The target is a leucine-rich repeat protein from Perkinsela sp. CCAP 1560/4, or possibly one domain of it. The site of interest combines a helical stretch carrying His20, Ile23, Arg24 and Arg27 with a loop running from Arg55 to Ala60, plus nearby residues.

Target sequence: MSTILFIALHAAESREYSTHDYIRFQRHCMLAVFDLQQTRQSINRMDKTRILRWRDDPFAVCAWRGVTCMYSIVRAIEWDTELSGDHAVRLTWMDVRWLPPTVHRVLIANQFGCKPSPASTRHFPREVTNLRMSCCALFGSIDMTVLPLSLEILDLAGNQFHGELVLANLPRSLVIMNLRRNDFHSVLVDNESLPSNFRQCALCRYQKNRVHVRTVTGAPVDGRVIVERINIFGRVYID

Starting nanobody: EVQLVESGGGLVQAGGSLRLSCVASGITIKNDALAWYRQPPGNERDWVATIFLSLKAYADSVKGRFTVSRDNAKNTLYLQMNSLEPEDTATYYCWDYDYRIWGQGTLVTVSS

Backbone model:
Amino acid sequence: MSTILFIALHAAESREYSTHDYIRFQRHCMLAVFDLQQTRQSINRMDKTRILRWRDDPFAVCAWRGVTCMYSIVRAIEWDTELSGDHAVRLTWMDVRWLPPTVHRVLIANQFGCKPSPASTRHFPREVTNLRMSCCALFGSIDMTVLPLSLEILDLAGNQFHGELVLANLPRSLVIMNLRRNDFHSVLVDNESLPSNFRQCALCRYQKNRVHVRTVTGAPVDGRVIVERINIFGRVYID
Amino acid sequence: EVQLVESGGGLVQAGGSLRLSCVASGITIKNDALAWYRQPPGNERDWVATIFLSLKAYADSVKGRFTVSRDNAKNTLYLQMNSLEPEDTATYYCWDYDYRIWGQGTLVTVSS
Repeated sequence: MSTILFIALHAAESREYSTHDYIRFQRHCMLAVFDLQQTRQSINRMDKTRILRWRDDPFAVCAWRGVTCMYSIVRAIEWDTELSGDHAVRLTWMDVRWLPPTVHRVLIANQFGCKPSPASTRHFPREVTNLRMSCCALFGSIDMTVLPLSLEILDLAGNQFHGELVLANLPRSLVIMNLRRNDFHSVLVDNESLPSNFRQCALCRYQKNRVHVRTVTGAPVDGRVIVERINIFGRVYID
Repeated sequence: EVQLVESGGGLVQAGGSLRLSCVASGITIKNDALAWYRQPPGNERDWVATIFLSLKAYADSVKGRFTVSRDNAKNTLYLQMNSLEPEDTATYYCWDYDYRIWGQGTLVTVSS
């Protein structure tokens, strides 16, 4: 484990770390998302991703296309090929476990050329409020007990997440979860633990396989939890 | 006191070479992203080169002619400038991305 990673872990747990230590750690994180330090992919090939604007320093991460900083701290990332048009950042590899912990908004979507990569709930940025990573070939399982406490919107649609989804102990700020088109096989819901501003959790599988839904008490599932199916024509419907 | 101090600028003929130094005091720079920028007379600062760990990057206008390097024992950033052209005339600044500090600059004048 590098010295930079150790400093960053302490910065996430203590607000007394200096800004310069965090800026260094943040640079490591942003480069590690592309695996630029540990793979054969080099800085000189970053232009194929279109992440660099003309004549920009590749180490100036706040100048990257789709990246927004406040006072040199990355606060937003937008890498969506359908919203960004001809100049969209296009990834063939990413490791979202390296997203910097202080980012508030993430939109990484429609990365159809990207190799499958793992995602882990405990590595989601701790300060994130809006986390949207759809159609990105992500896989893993979702642990609701370690979701970021400020999370309002979670969109992981169109990925390869699997297992049982347990809707309990959700962040009080959570409003929307879009988990459509994943591989969850079951949902266990604690109706009484749904946050007061919660509006919807929607999920379905790519195939006609059912998602088995139950509550911790055996009561009918809360109507804000919507389980959809895809019919033989690819259309989504509710049972 | 945290400082970056550039030196090595001067007057040089086209085709010549210079080596710029940037000595850091009050900080240790070995893990920082360190850059050279230049400001031609009457113009904005332009990025020249950056070193971060073992990684180096260069502006297109200087690739193959300029080399950035660092001596961690001397806490010093270098810019080796070869095959100088009149358009390389500028005040050269070092910049530490992590501490967000500039040096005072060193003037390079390339005569034809």

Residues are numbered sequentially along each chain, not by an antibody scheme. Structures and outcomes alike are computed, not measured: each effect comes from comparing the scores of predicted interfaces. Every variant is made from, and compared with, the best design so far, called the parent sequence.

## Variant 1: Tyr97

In the binder's CDR3, Tyr97 hydrogen bonds to target Asp57 and rests against it and Ala60. What happens on mutating tyrosine 97 to phenylalanine?

Prediction: The variant is expected to bind more weakly. The ring keeps its packing but loses the hydrogen bond, and binder Tyr99 loses its bond to target His20. The hydroxyl probably helps hold CDR3 in place.

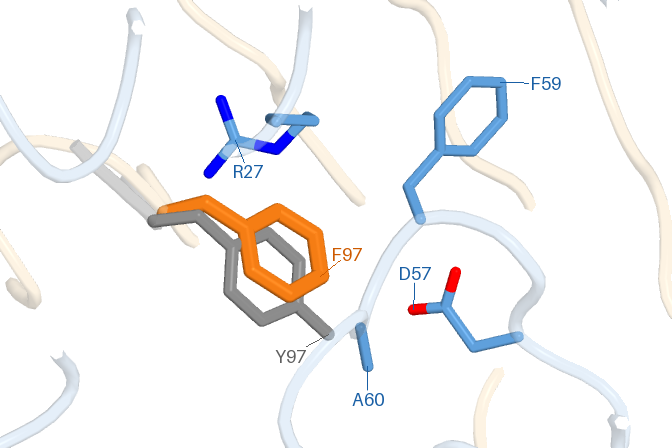
Tyrosine 97 to phenylalanine, with the old side chain gray, the new one orange, and target Arg27, Asp57, Phe59 and Ala60 blue. Here and below, any dashes link polar atoms that lie close in one sampled model; a bond that most other predictions lack is treated as absent in the text.

## Variant 2: Leu53 and Asp98

Binder Leu53 grazes target His28, while Asp98 forms salt bridges with target Arg24 and Arg27. What about leucine 53 to phenylalanine with aspartate 98 to methionine?

Prediction: It is far inferior by the score and cannot be placed reliably. Neutral methionine cannot form salt bridges, a likely cause, although Phe53 may contribute.

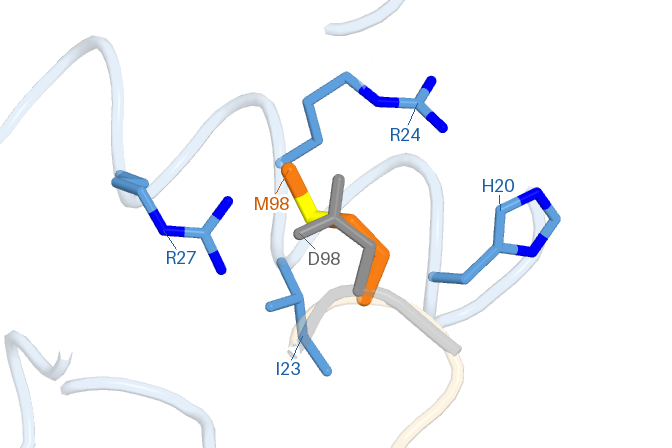
Aspartate 98 to methionine, overlaid on the parent pose beside target Arg24 and Arg27.

## Variant 3: Phe52 and Tyr99

Binder Phe52 lies against target Arg27, His28, Leu31 and Phe59, and binder Tyr99 hydrogen bonds to target His20. How do phenylalanine 52 to serine and tyrosine 99 to phenylalanine fare?

Prediction: Modelled binding is much weaker, and the orientation is uncertain. A ring and a hydroxyl disappear together, so their effects cannot be separated.

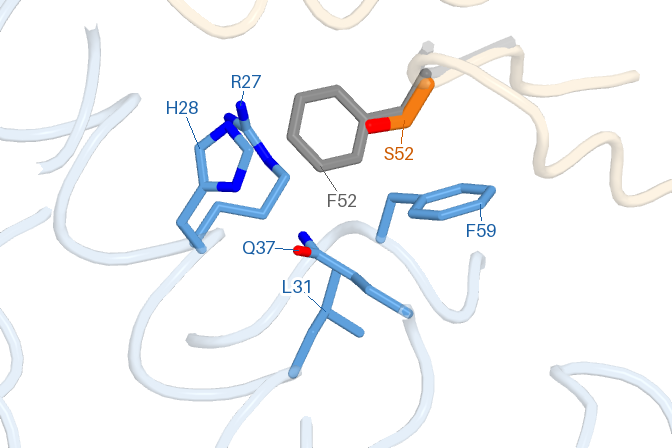
Phenylalanine 52 to serine, overlaid on the parent pose near target His28, Leu31 and Phe59.

## Variant 4: Thr50 and Tyr97

Both binder residues hydrogen bond to target Asp57. What follows from threonine 50 to tyrosine plus tyrosine 97 to histidine?

Prediction: The pair is far inferior by the score, with no dependable complex. Tyrosine may crowd position 50, or the shorter histidine may fail to reach target Asp57.

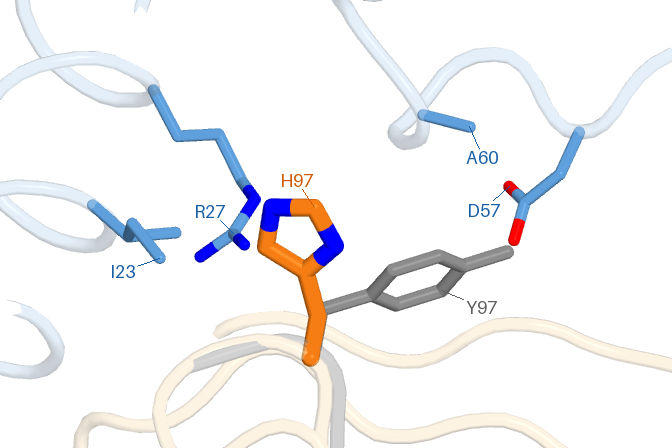
Tyrosine 97 to histidine, overlaid on the parent pose near target Asp57 and Ala60.

## Variant 5: Ala57

In the binder's CDR2, Ala57 touches target Pro58 and Phe59. What does alanine 57 to valine do?

Prediction: It is predicted to bind much more weakly, and no convincing arrangement emerges. Valine branches right beside the backbone, a shape that may fit poorly here.

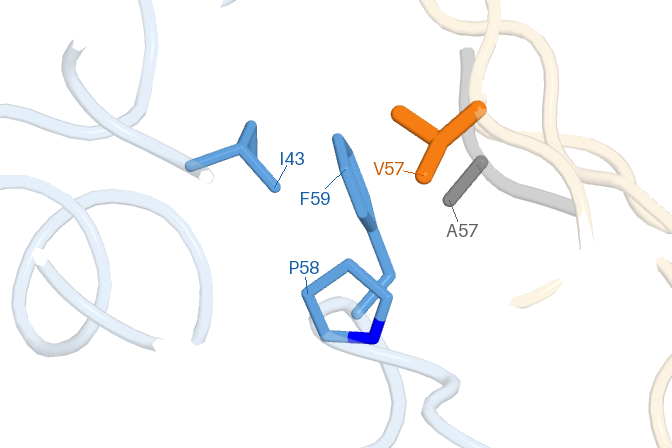
Alanine 57 to valine, with target Ile43, Pro58 and Phe59.

## Variant 6: Asn31 and Arg100

The backbone of binder Asn31, in CDR1, hydrogen bonds to target Arg24. Binder Arg100 touches target Ile23 and bonds to Ser72. What if we change asparagine 31 to leucine and arginine 100 to tyrosine?

Prediction: The score is about level, so the parent sequence stays. Leu31 has no lasting contact, while Tyr100 lies against target Ile23 and Ser72. Target Asp57 trades hydrogen bonds with binder Trp47 and Thr50 for one with Tyr37, so gains and losses may cancel.

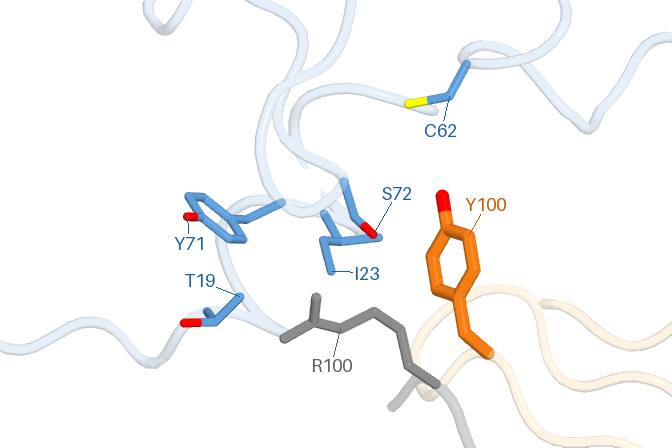
Arginine 100 to tyrosine, near target Ile23 and Ser72.

## Variant 7: Phe52 and Ala57

Binder Phe52 spans the target's helix and Phe59, and binder Ala57 meets target Pro58 and Phe59. What comes of phenylalanine 52 to aspartate with alanine 57 to leucine?

Prediction: This variant is predicted to bind more tightly and becomes the parent sequence. Asp52 touches only target Phe59, while Leu57 keeps alanine's contacts and reaches target Ile43. Binder Tyr37 gains a hydrogen bond to target Asp57. Leucine, longer than valine and branched farther out, may suit this hydrophobic patch, and aspartate may suit the nearby arginines. Neither mutation is tested alone.

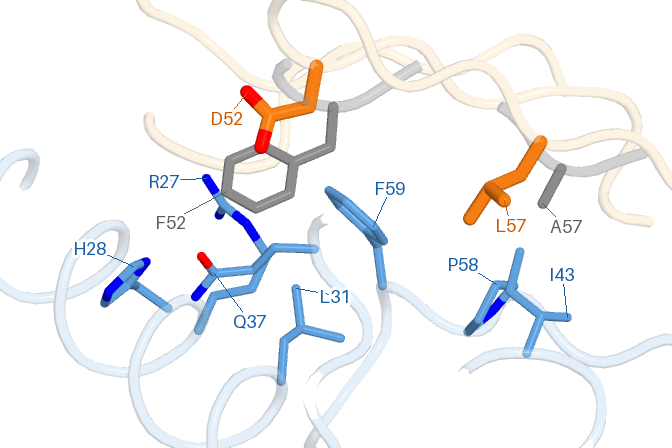
Phenylalanine 52 to aspartate and alanine 57 to leucine, with target Arg27, Ile43, Pro58 and Phe59.

## Variant 8: Lys56

Binder Lys56, in CDR2, makes no consistent target contact. Does lysine 56 to glutamate matter?

Prediction: It is superior by the score and is carried forward. Glu56 only brushes target Arg40, and binder Leu55 gains contact with target Gln38. Reversing the charge plausibly replaces repulsion from the arginine with attraction.

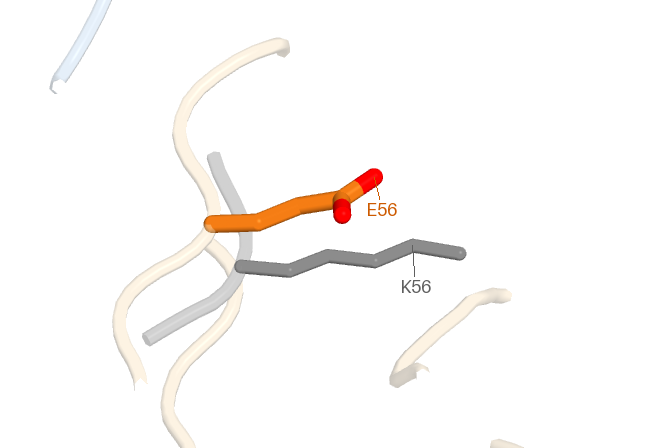
Lysine 56 to glutamate, with no target residue close enough to draw.

## Variant 9: Thr50 and Leu55

Binder Thr50 now touches target Phe59, and binder Leu55 covers target Gln38, Thr39, Arg40 and Phe59. How about threonine 50 to asparagine and leucine 55 to alanine?

Prediction: Computed binding is weaker. Asn50 adds a hydrogen bond to target Asp57, but Ala55 keeps none of leucine's contacts. The lost packing probably outweighs the new bond.

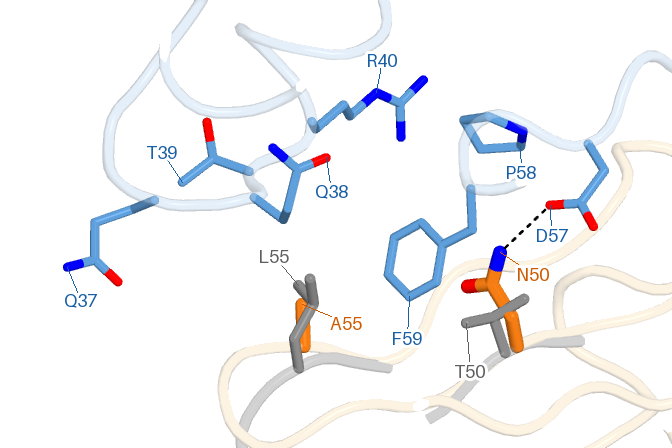
Leucine 55 to alanine and threonine 50 to asparagine, with target Gln38, Arg40, Asp57 and Phe59.

## Variant 10: Asp32 and Arg100

Binder Asp32 forms a salt bridge with target Arg24 and a hydrogen bond with His20, while binder Arg100 bonds to target Ser72. What is the effect of aspartate 32 to asparagine with arginine 100 to glutamate?

Prediction: Expected binding is essentially unchanged, and neither mutation is kept. Asn32 makes only a hydrogen bond to target Arg24. Glu100 bonds to target Ser72 and touches Ile23, and binder Glu56 gains a backbone hydrogen bond to target Arg40. These gains may offset the lost salt bridge.

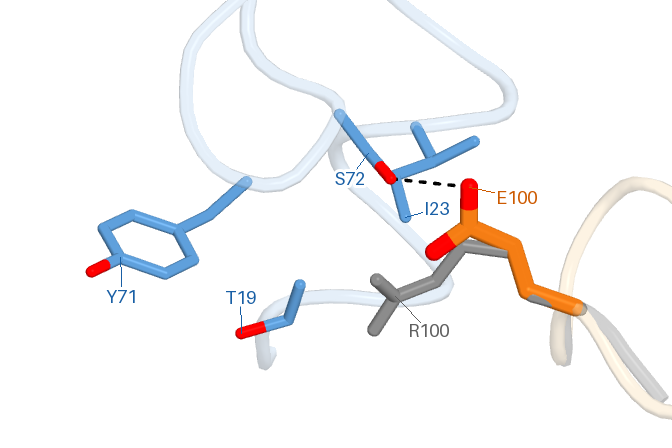
Arginine 100 to glutamate, near target Ile23 and Ser72.

## Variant 11: Ser54 and Tyr97

Binder Ser54 has no stable target partner, whereas Tyr97 bonds to target Asp57 and leans on Phe59. What happens with serine 54 to tyrosine and tyrosine 97 to leucine?

Prediction: The result is inferior by the score, and the nanobody shifts. Tyr54 reaches target Ile7, but Leu97 retains only target Phe59. Target Asp57 loses its bonds to binder positions 37 and 97, which new salt bridges from binder Glu44 apparently cannot repay.

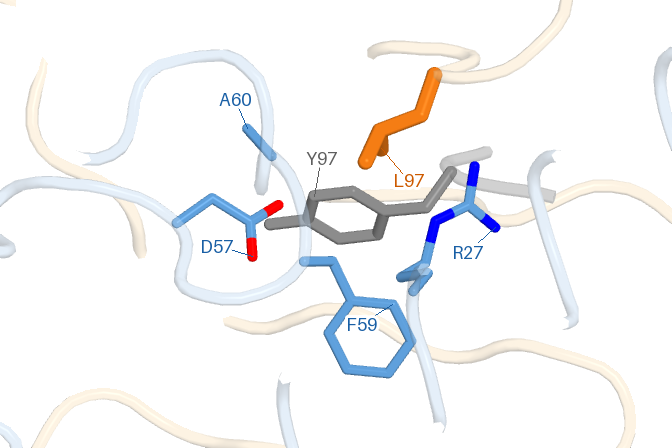
Tyrosine 97 to leucine, with target Asp57 and Phe59.

## Variant 12: Leu53 and Arg100

Binder Leu53 now lacks a regular target contact, and Arg100 still bonds to target Ser72. How does leucine 53 to glutamate combine with arginine 100 to glutamate?

Prediction: The pair is predicted to bind more tightly, and both mutations join the parent sequence. Glu53 makes no persistent contact. As in variant 10, Glu100 meets target Ile23 and Ser72, and binder Glu56 gains its backbone bond to target Arg40. Keeping binder Asp32, adding negative charge at 53, or both could explain the different outcome.

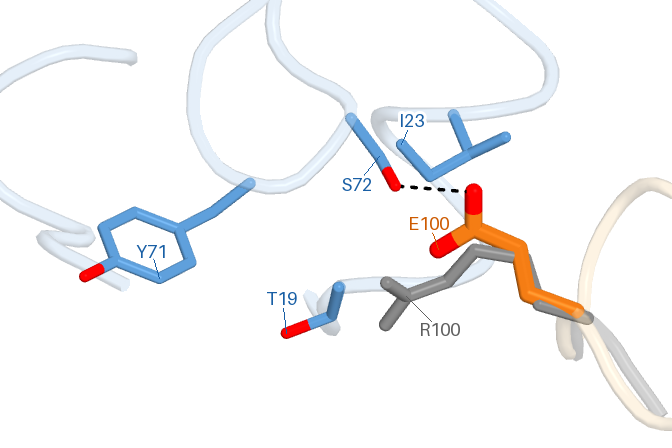
Arginine 100 to glutamate, with target Thr19, Ile23, Tyr71 and Ser72.

## Variant 13: Asp98

Binder Asp98 pairs with target Arg24 and Arg27 and touches His20. What does aspartate 98 to arginine do?

Prediction: Modelled binding is far weaker. The nanobody moves, Arg98 touches only target His20, and binder Asp32 loses its salt bridge, although Asp52 forms one with target Arg24. Placing a bulky positive residue against two arginines is the likely problem.

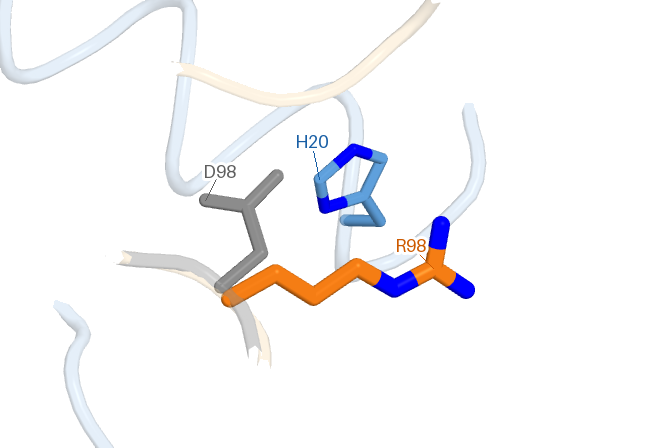
Aspartate 98 to arginine beside target His20, with the parent overlaid on the new pose.

## Variant 14: Asp52 and Glu56

Binder Asp52 touches target Phe59, and binder Glu56 has its backbone bond to target Arg40. What about aspartate 52 to tyrosine with glutamate 56 to proline?

Prediction: By the score, this is far inferior. Tyr52 contacts target Leu31 and Phe59, but Pro56 loses the bond, and binder Ala33 and Leu55 leave target Phe59. Proline may distort CDR2, and removing two negative charges may also hurt.

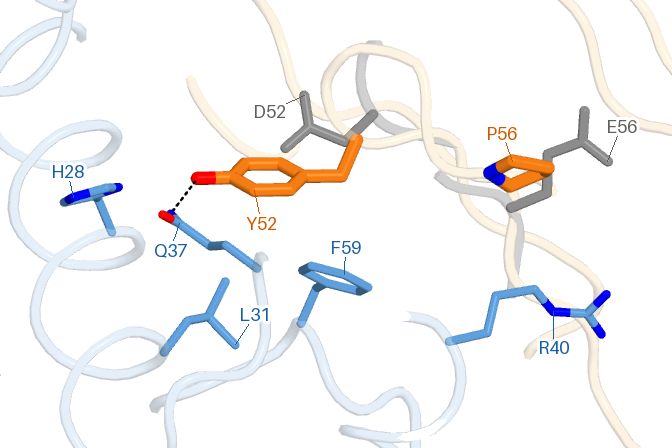
Aspartate 52 to tyrosine and glutamate 56 to proline, with target Leu31, Arg40 and Phe59.

## Variant 15: Glu56 and Asp98

Binder Glu56 engages target Arg40, and binder Asp98 engages target Arg24 and Arg27. What follows from glutamate 56 to serine and aspartate 98 to tryptophan?

Prediction: It is expected to bind much more weakly. In a shifted complex, Trp98 lies against target Thr19, His20 and Ile23, and Ser56 has no settled contact. Aromatic packing seems a poor substitute for the salt bridges, though both mutations may contribute.

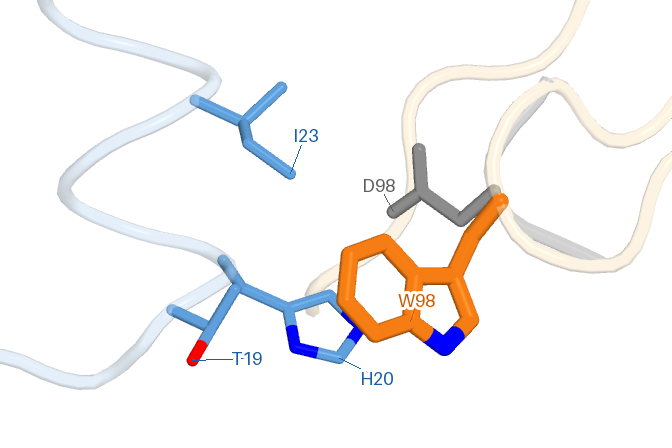
Aspartate 98 to tryptophan near target Thr19, His20 and Ile23, with the parent overlaid on the new pose.

## Variant 16: Asn31 and Ser54

Binder Asn31 bonds through its backbone to target Arg24, while binder Ser54 has no firm contact. Do asparagine 31 to aspartate and serine 54 to alanine change anything?

Prediction: The score is comparable, and the parent sequence stays. Asp31 keeps the backbone bond, which presumably depends little on this swap, and Ala54 just skims target Arg40.

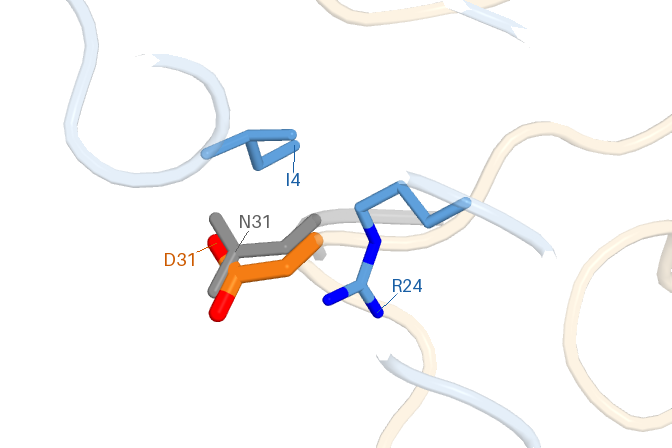
Asparagine 31 to aspartate, with target Ile4 and Arg24.

## What this target wants

The best design is variant 12, far superior to the start by the score and with a confidently predicted interface. It carries phenylalanine 52 to aspartate, leucine 53 to glutamate, lysine 56 to glutamate, alanine 57 to leucine and arginine 100 to glutamate.

Final sequence: EVQLVESGGGLVQAGGSLRLSCVASGITIKNDALAWYRQPPGNERDWVATIDESLELYADSVKGRFTVSRDNAKNTLYLQMNSLEPEDTATYYCWDYDYEIWGQGTLVTVSS

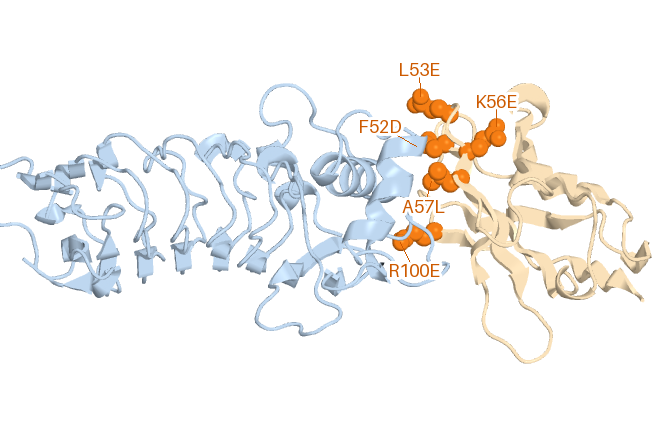
The whole final complex, with the target pale blue, the binder pale orange and the mutated side chains as orange spheres.

The predictions favor an acidic binder facing this arginine-rich site. Binder Asp98 pairs with target Arg24 and Arg27, supported by binder Asp32. Glutamate is preferred to lysine at 56, and acids at 52, 53 and 100 succeed in combinations, although adding one at 31 brings no evident gain.

At the target's loop, they favor tyrosine hydroxyls from binder positions 37 and 97 bonding to target Asp57, and binder leucines at 55 and 57 covering the patch around target Phe59. They disfavor replacing binder Asp98 or Tyr97 and placing valine at 57. On the less direct evidence of paired mutations, they also argue against alanine at 55 and proline at 56.